A binder at this site on an archaeal metallopeptidase faced a mixed chemical problem: an exposed strand edge offering backbone hydrogen bonds, a greasy patch beside it, and a polar groove of histidines and glutamates, with arginines around the rim. All structures and binding effects described here were predicted by a model, and none was measured.

Target sequence: MSKYRERLRVADDFKDVFAIVKDAVEDRFGMRRAGLNLLLQDMPSFIGAYHVLGSNSIVINRYLLNAVKSIARSKEEYNSYIFVVLTHEYLHSLGVVDEYKVRTMTYGLCRDLLGDEHTATIMAKGDPMSYFPELRMLTRLAFGREYEVVKEFDTSNLSYIA

Starting minibinder, 93 residues: EERKVKVIIYFFGKTYLVVIVYDEDEEDDTVEITLYAYDSDDQEFKEKFRREINSDDIEEALFDLADEVGEDYPDYEDLLLVAVQAFLISLNQ

Predicted complex (target, then binder):
């Protein structure tokens, strides 16, 4: 249906998926930014991610992300999870603070660019935990302060491409 | 000297905002922490919890507060710990 489906199917890391997110959001909404960092940090299983408003960092729950990776039936299913989470946080980093608006934009983007039946669209319409019922079996993790910086997450300089 | 840090925390289908206001003083530091939950029906963040602390060791006091809140409101403890950690990271920048 679209080039985005194939790109998401073959993506191999966070950089690849985030490039798709940036392109998709720009195509659909005309918005783009650079200079974001991705941090991975272990958190309790019900917390997906956080963002400090005005900062350049998105922080994703590594414990939950690793669980999804082990449960997902395909690379595309895992990449779809990452795509939905990153799109949600990316829109917040662009200044879309209204949660209802962010959820509506994420779902509409997935539906319009990936199709009604795509895994990412199903996740964005509902709740990613509902898509992976196995996540309900996760135990609460005691977490510490350490975090991992994802290298080369946003390394492309898109200012001279646009 | 006052700083204000806002942490938006996403949990699939739910969103929380934790606002931490830090006021450094020569005698004691003051921190106010407020937790809001997003109410999708009213389309606004609604306050669920607020506490103010004075301490000469604000890091220890914030972690102790999160533990104390967890005794009464277990659902909020982890959100506060994440927000406190994000706040402390922001102070070192």

The binder's first strand paired with the target backbone at G48, A49, H51 and L53. Its second helix covered target M43, I47 and Y50 and reached the loop from R140 to Y147. This starting design served as the first lead.

## Candidate 1: Y10N/L81M

Predicted affinity after Y10N/L81M fell below that of the current lead. On the binder's first strand, Y10 had rested against target A49 and H88; asparagine kept the backbone pairing but lost that packing. On the second helix, M81 met target F143 just as leucine had. The missing ring seemed the likelier cost, though the swaps were not tested separately.

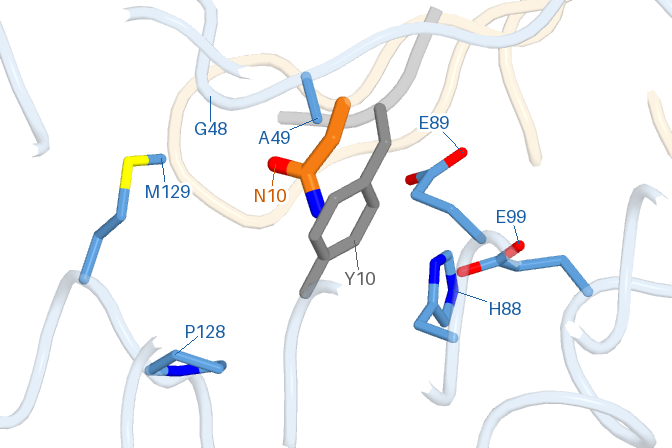
Y10N near target G48, A49 and H88, with the old side chain gray, the new one orange and target residues blue. Throughout, dashed lines are the polar contacts of just the one model drawn; a bond that most other predictions lack is treated as absent in the text.

## Candidate 2: V5S/D75W

The V5S/D75W variant was one to drop, predicted to bind worse. Binder V5 had only grazed target V52, and neither new side chain found a steady partner. Farther along the first strand, binder Y10 lost its backbone bonds to target G48 and A49. Serine favors strands less than valine does, so it may have loosened the pairing.

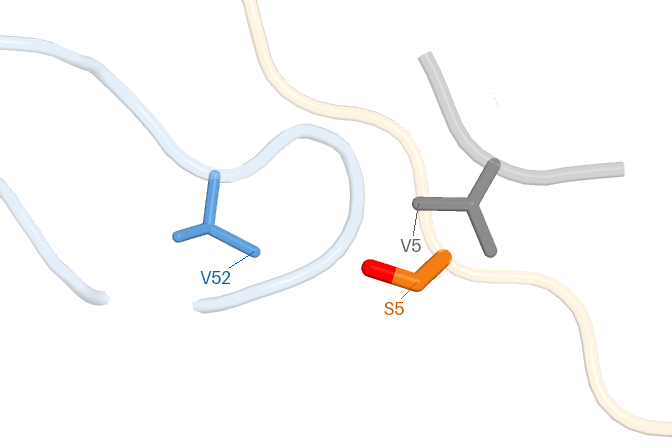
V5S beside target V52.

## Candidate 3: L17Y/Q85H

The binder bearing L17Y/Q85H was expected to stick less well than the current lead. Binder position 17 brushed target L53 either way. On the second helix, Q85 had hydrogen-bonded to target Q41 and the backbone of G144 and R145, whereas histidine merely leaned on F143 and R145. Its ring probably could not reproduce the reach of glutamine's amide.

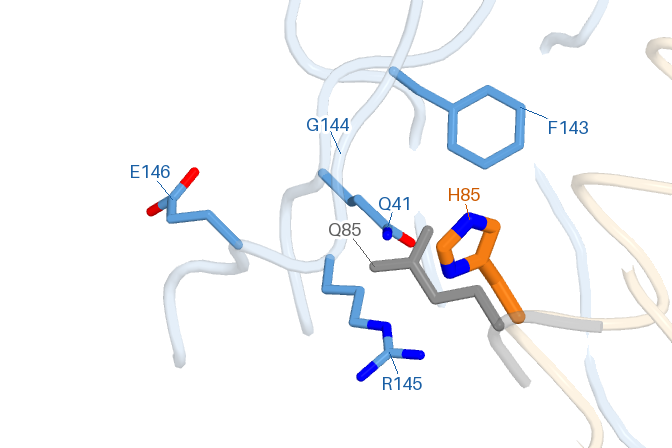
Q85H among target Q41, F143, G144 and R145.

## Candidate 4: Y10H/D75S

Computed affinity decreased with Y10H/D75S. Binder H10 stayed against target H88 and gained a hydrogen bond to E89, but gave up the backbone bond to G48 and the packing on A49. Binder position 75 had no steady contact before or after. The new polar bond apparently did not make up for tyrosine's fit.

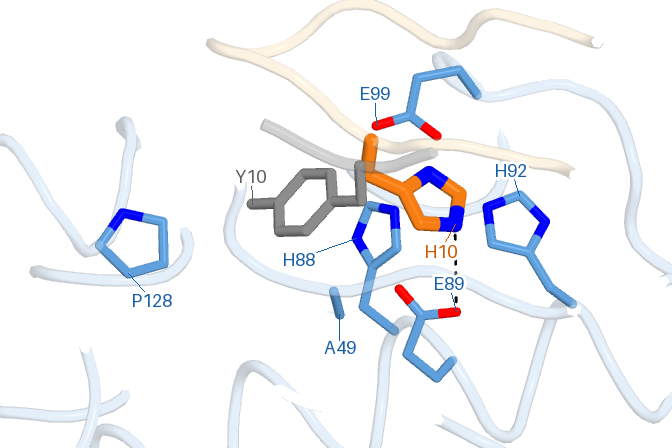
Y10H near target A49, H88 and E89.

## Candidate 5: E59V/E77L

The E59V/E77L variant was discarded, with weaker predicted binding. E59, on the binder's first helix, had formed a salt bridge with target R145, and E77, on the second, had lightly touched target R140. Neither replacement held a contact. Removing acids opposite this arginine-bearing loop plausibly cost electrostatic attraction.

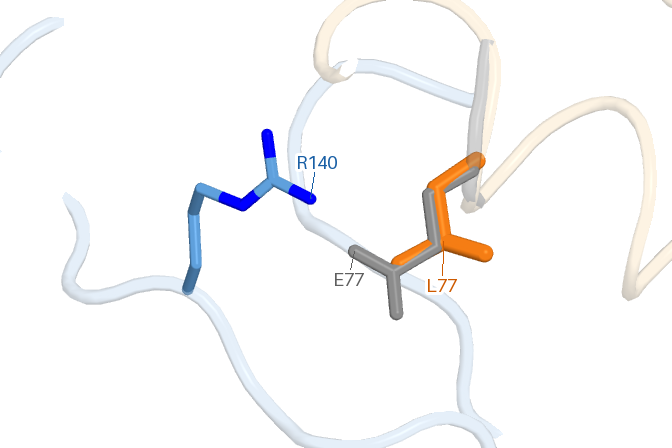
E77L beside target R140.

## Candidate 6: I8L/K14S

With I8L/K14S, the binder was predicted to stick better, and it became the current lead. Like isoleucine, L8 paired with the backbone of target H51 and lay against L53 and H92. Binder position 14 skimmed target R103 in both versions. Leucine may have fitted more comfortably, or losing a lysine near an arginine may have eased repulsion, but the unchanged contacts did not explain the gain.

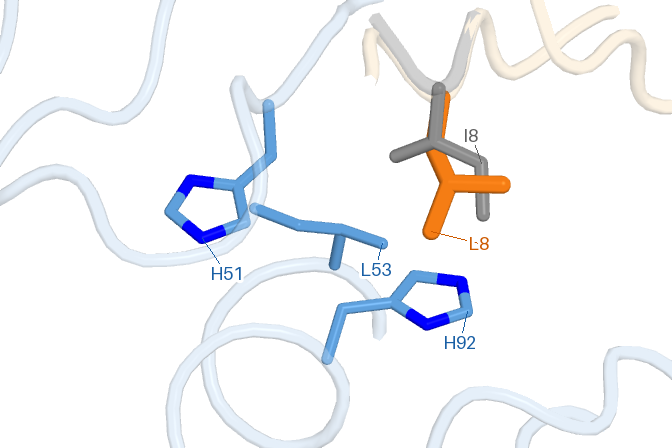
I8L with target H51, L53 and H92.

## Candidate 7: L79Y/V82L

Modelled affinity after L79Y/V82L dropped sharply against the current lead. Both second-helix swaps enlarged their footprint: Y79 lay on target F46 and I47, while L82 kept target M43, I47 and Y50 and reached F143. Binder V7, however, came away from target Y50. Extra bulk under the helix may have disturbed the seating of the neighboring strand.

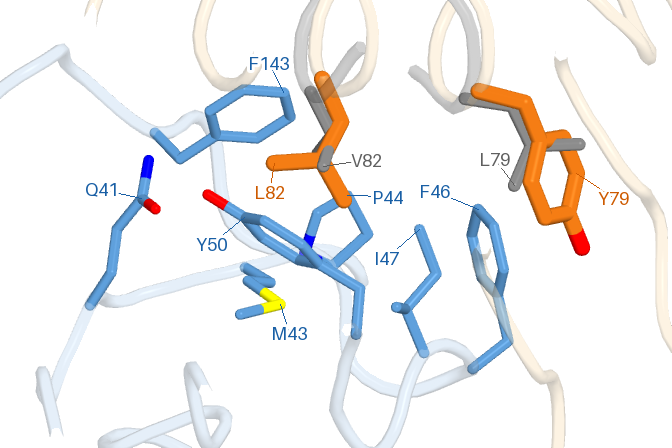
V82L and L79Y with target M43, F46, I47, Y50 and F143.

## Candidate 8: P74Y/V82W

The P74Y/V82W variant was a clear drop, predicted to bind far worse. It could not be placed reliably on the target, so its contacts were unknown. Binder P74 had held no steady contact, while V82 had nestled among target M43, I47 and Y50. Tryptophan was probably too large there, although replacing the proline could also have altered the helix.

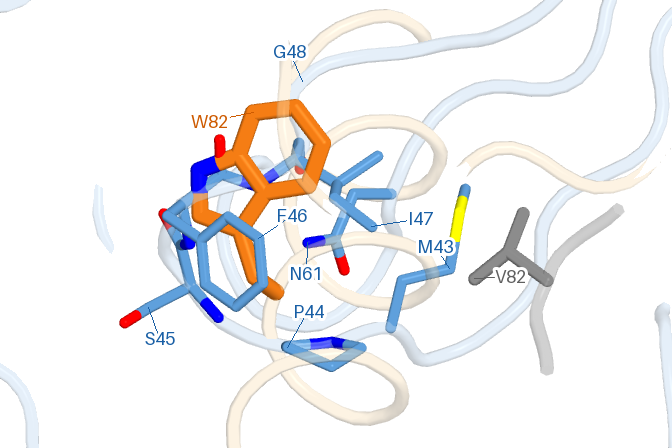
V82W laid onto the earlier design's pose, near target M43, P44, F46 and I47.

## Candidate 9: L8M/D75S

The binder carrying L8M/D75S was expected to hold on far less well than the current lead. M8 retained target H51 and H92 but lost L53, and binder Y38 lost a hydrogen bond to target D98. Binder S75 only grazed target F46. A branched side chain may suit position 8 better, but D75S had now appeared in two losing candidates and could have contributed.

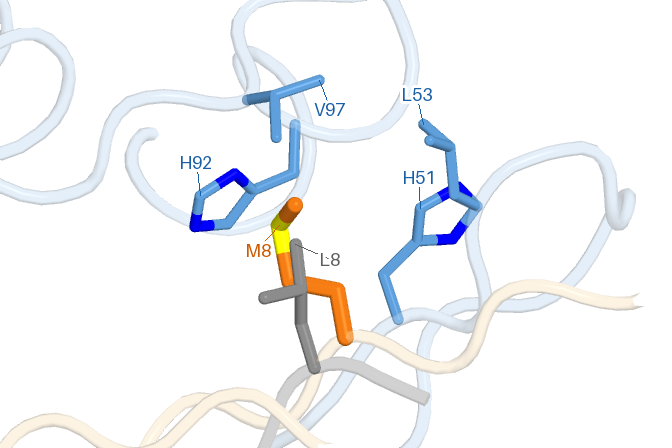
L8M among target H51, L53, H92 and V97.

## Candidate 10: F12G/Q43R

Predicted affinity rose with F12G/Q43R, and both swaps joined the current lead. In the loop after the binder's first strand, G12 surrendered phenylalanine's packing on target L64, P128 and M129 but made a backbone hydrogen bond to F46. On the fourth strand, R43 turned glancing contacts into a salt bridge with target D98 and packing on Y100. Glycine's flexibility, the charge pair or both apparently outweighed the lost hydrophobic contact.

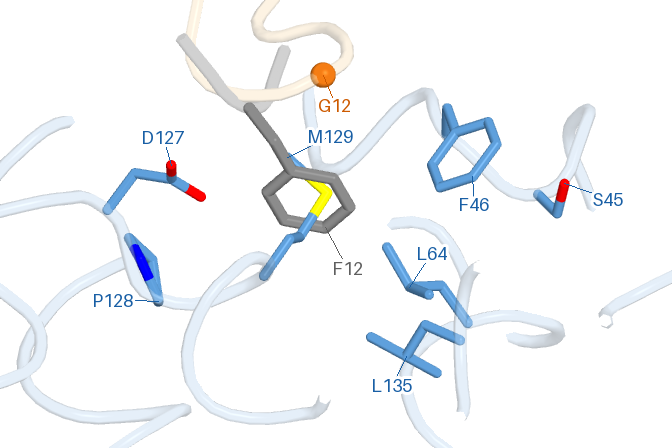
F12G near target F46, L64, P128 and M129.

## Candidate 11: T34I/F45Y

The T34I/F45Y variant was a keeper, computed to bind better, and took over as the current lead. Binder position 34 stayed clear of the target. On the fourth strand, F45 had just reached target V97, and tyrosine's hydroxyl allowed a hydrogen bond to that residue's backbone. Binder Y10 also regained target A49 and H88. The hydroxyl was the most direct explanation, though I34 might have steadied the sheet.

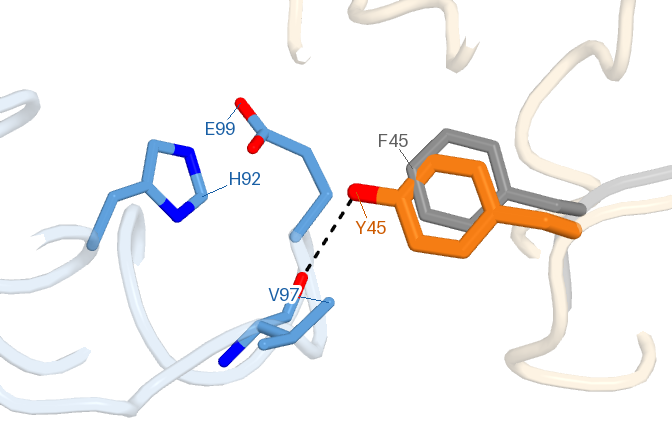
F45Y beside target H92, V97 and E99.

## Candidate 12: D78E/L88I

The binder bearing D78E/L88I was predicted to stick much more weakly than the current lead. On the second helix, E78 kept the salt bridge to target R140 but no longer packed against it, and I88 lost leucine's contact with target R145. The bridge from binder E59 to target R145 also disappeared. Both swaps preserved chemical class, suggesting that length and branching mattered along this loop.

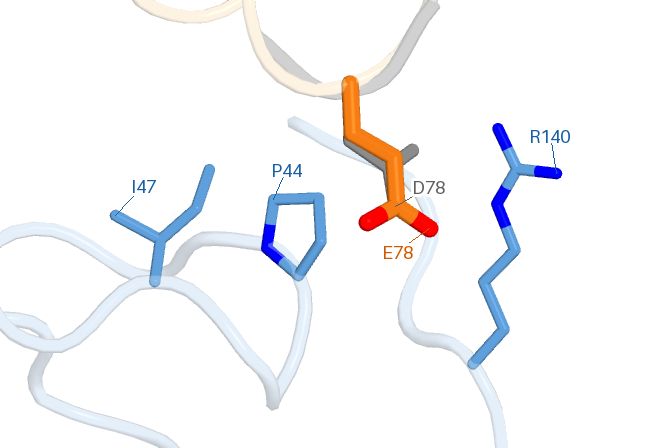
D78E with target P44, I47 and R140.

## Candidate 13: D28P/S40D

Computed affinity increased with D28P/S40D, making this the current lead. Neither binder loop position had held a steady contact, and P28 still did not. D40, however, formed a salt bridge with target R103, while binder T15 gained a hydrogen bond to target H92. The added charge pair plausibly helped, though proline may also have stiffened its loop.

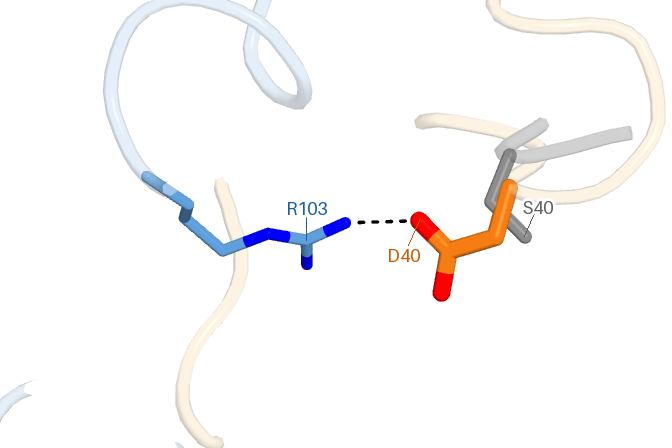
S40D beside target R103.

## Candidate 14: T15G/L79I

The T15G/L79I variant was set aside, with far weaker predicted binding. T15, on the binder's second strand, had hydrogen-bonded to target H92 and E99, and glycine lost those bonds. Binder I79 touched target F46 as well as I47. The pose shifted, with binder L8 now pairing with target L53 and binder Y10 with target H51. Threonine may have helped hold the strands in register.

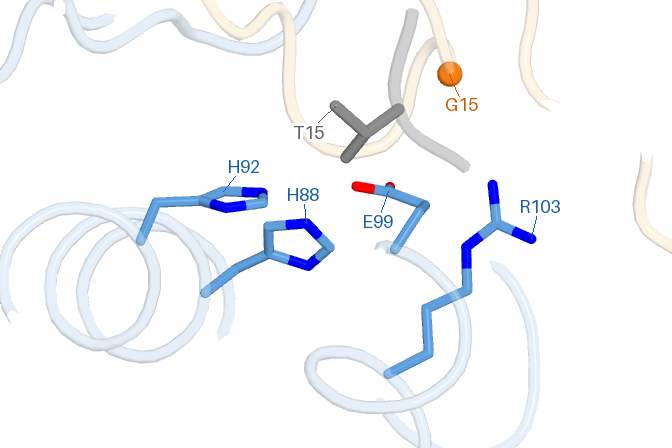
T15G near target H88, H92, E99 and R103.

## Candidate 15: L8E/E77V

With L8E/E77V, the binder was expected to stick far worse than the current lead. E8 gained a hydrogen bond to target H92, but lost leucine's packing on L53 and V97 and brought a negative charge close to E89 and E99. Binder V77 forfeited the salt bridge that glutamate had by then formed with target R140. Repulsion and lost contacts probably acted together.

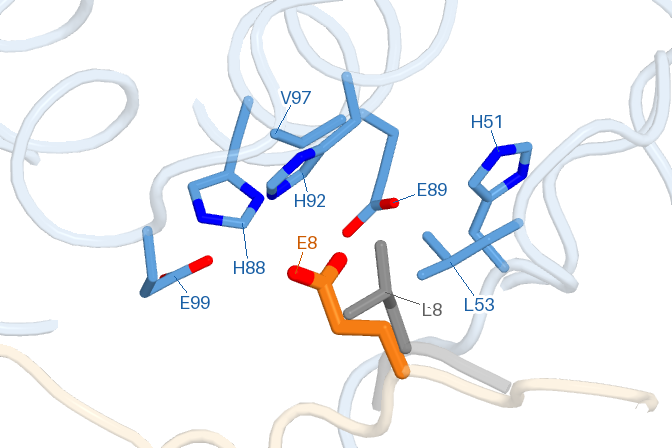
L8E among target L53, E89, H92, V97 and E99.

## Candidate 16: T15Y/R43Y

Modelled affinity fell steeply after T15Y/R43Y. Binder Y15 reached target H88 and hydrogen-bonded to E89, at the expense of threonine's bonds to H92 and E99. Binder Y43 stayed against target Y100 but lost arginine's hydrogen bond to it. Binder V7, L8 and I9 each shed packing, suggesting that a large ring in the groove displaced the first strand.

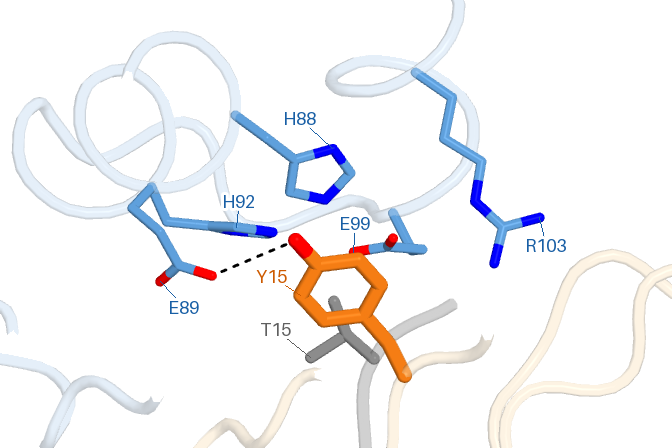
T15Y with target H88, E89, H92 and E99.

## Candidate 17: T15G/Q85N

The T15G/Q85N variant was another drop, predicted to bind far worse. Binder G15 again lost the bonds to target H92 and E99. The shorter N85 hydrogen-bonded to target R145 in place of the F143 backbone. The strand slipped as in candidate 14, pointing to the shared T15G as the likely cause of the shift and leaving the cost of Q85N unresolved.

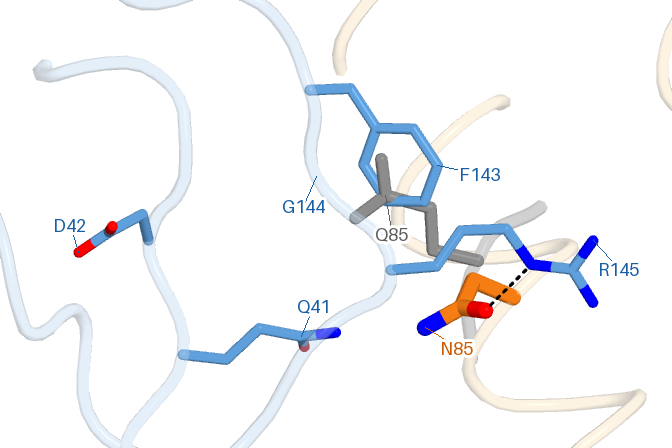
Q85N near target Q41, F143, G144 and R145.

## The resulting design

The best design overall was candidate 13, which carried I8L/F12G/K14S/D28P/T34I/S40D/Q43R/F45Y and was predicted to bind far better than the start, with a confidently modelled interface.

Final sequence: EERKVKVLIYFGGSTYLVVIVYDEDEEPDTVEIILYAYDDDDREYKEKFRREINSDDIEEALFDLADEVGEDYPDYEDLLLVAVQAFLISLNQ

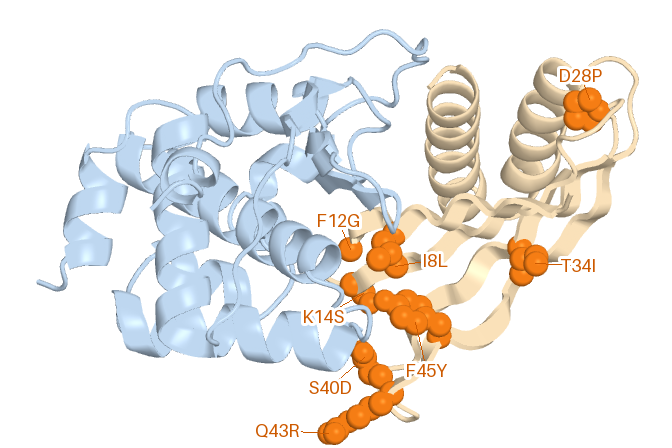
The whole final complex, with the target pale blue, the binder pale orange and side chains that differ from the start as orange spheres.

## What this target wants

The predictions favored a binder strand, residues 6 to 11, paired in register with target G48 to L53. It did best with leucine at 8 against target L53, H92 and V97, tyrosine at 10 against target A49 and H88, and a small, polar threonine alongside at 15 for target H92 and E99. On the binder's second helix, they favored compact valine at 82 over the hydrophobic patch, glutamine at 85 reaching the target loop's backbone, and leucine at 88 against target R145.

Around the rim, the preferred design matched polar partners: binder E59 with target R145, binder E77 and D78 with target R140, and binder D40 with target R103. Binder R43 and Y45 bonded to target Y100 and the V97 backbone, and the binder's loop tolerated glycine at 12.

Because swaps came in pairs, these individual preferences remained inferences. Taken together, the predictions argued against extra bulk at binder positions 15 and 82, glycine at 15, methionine or an acid at 8, smaller polar residues at 10, and removing the acids that faced the target's arginines.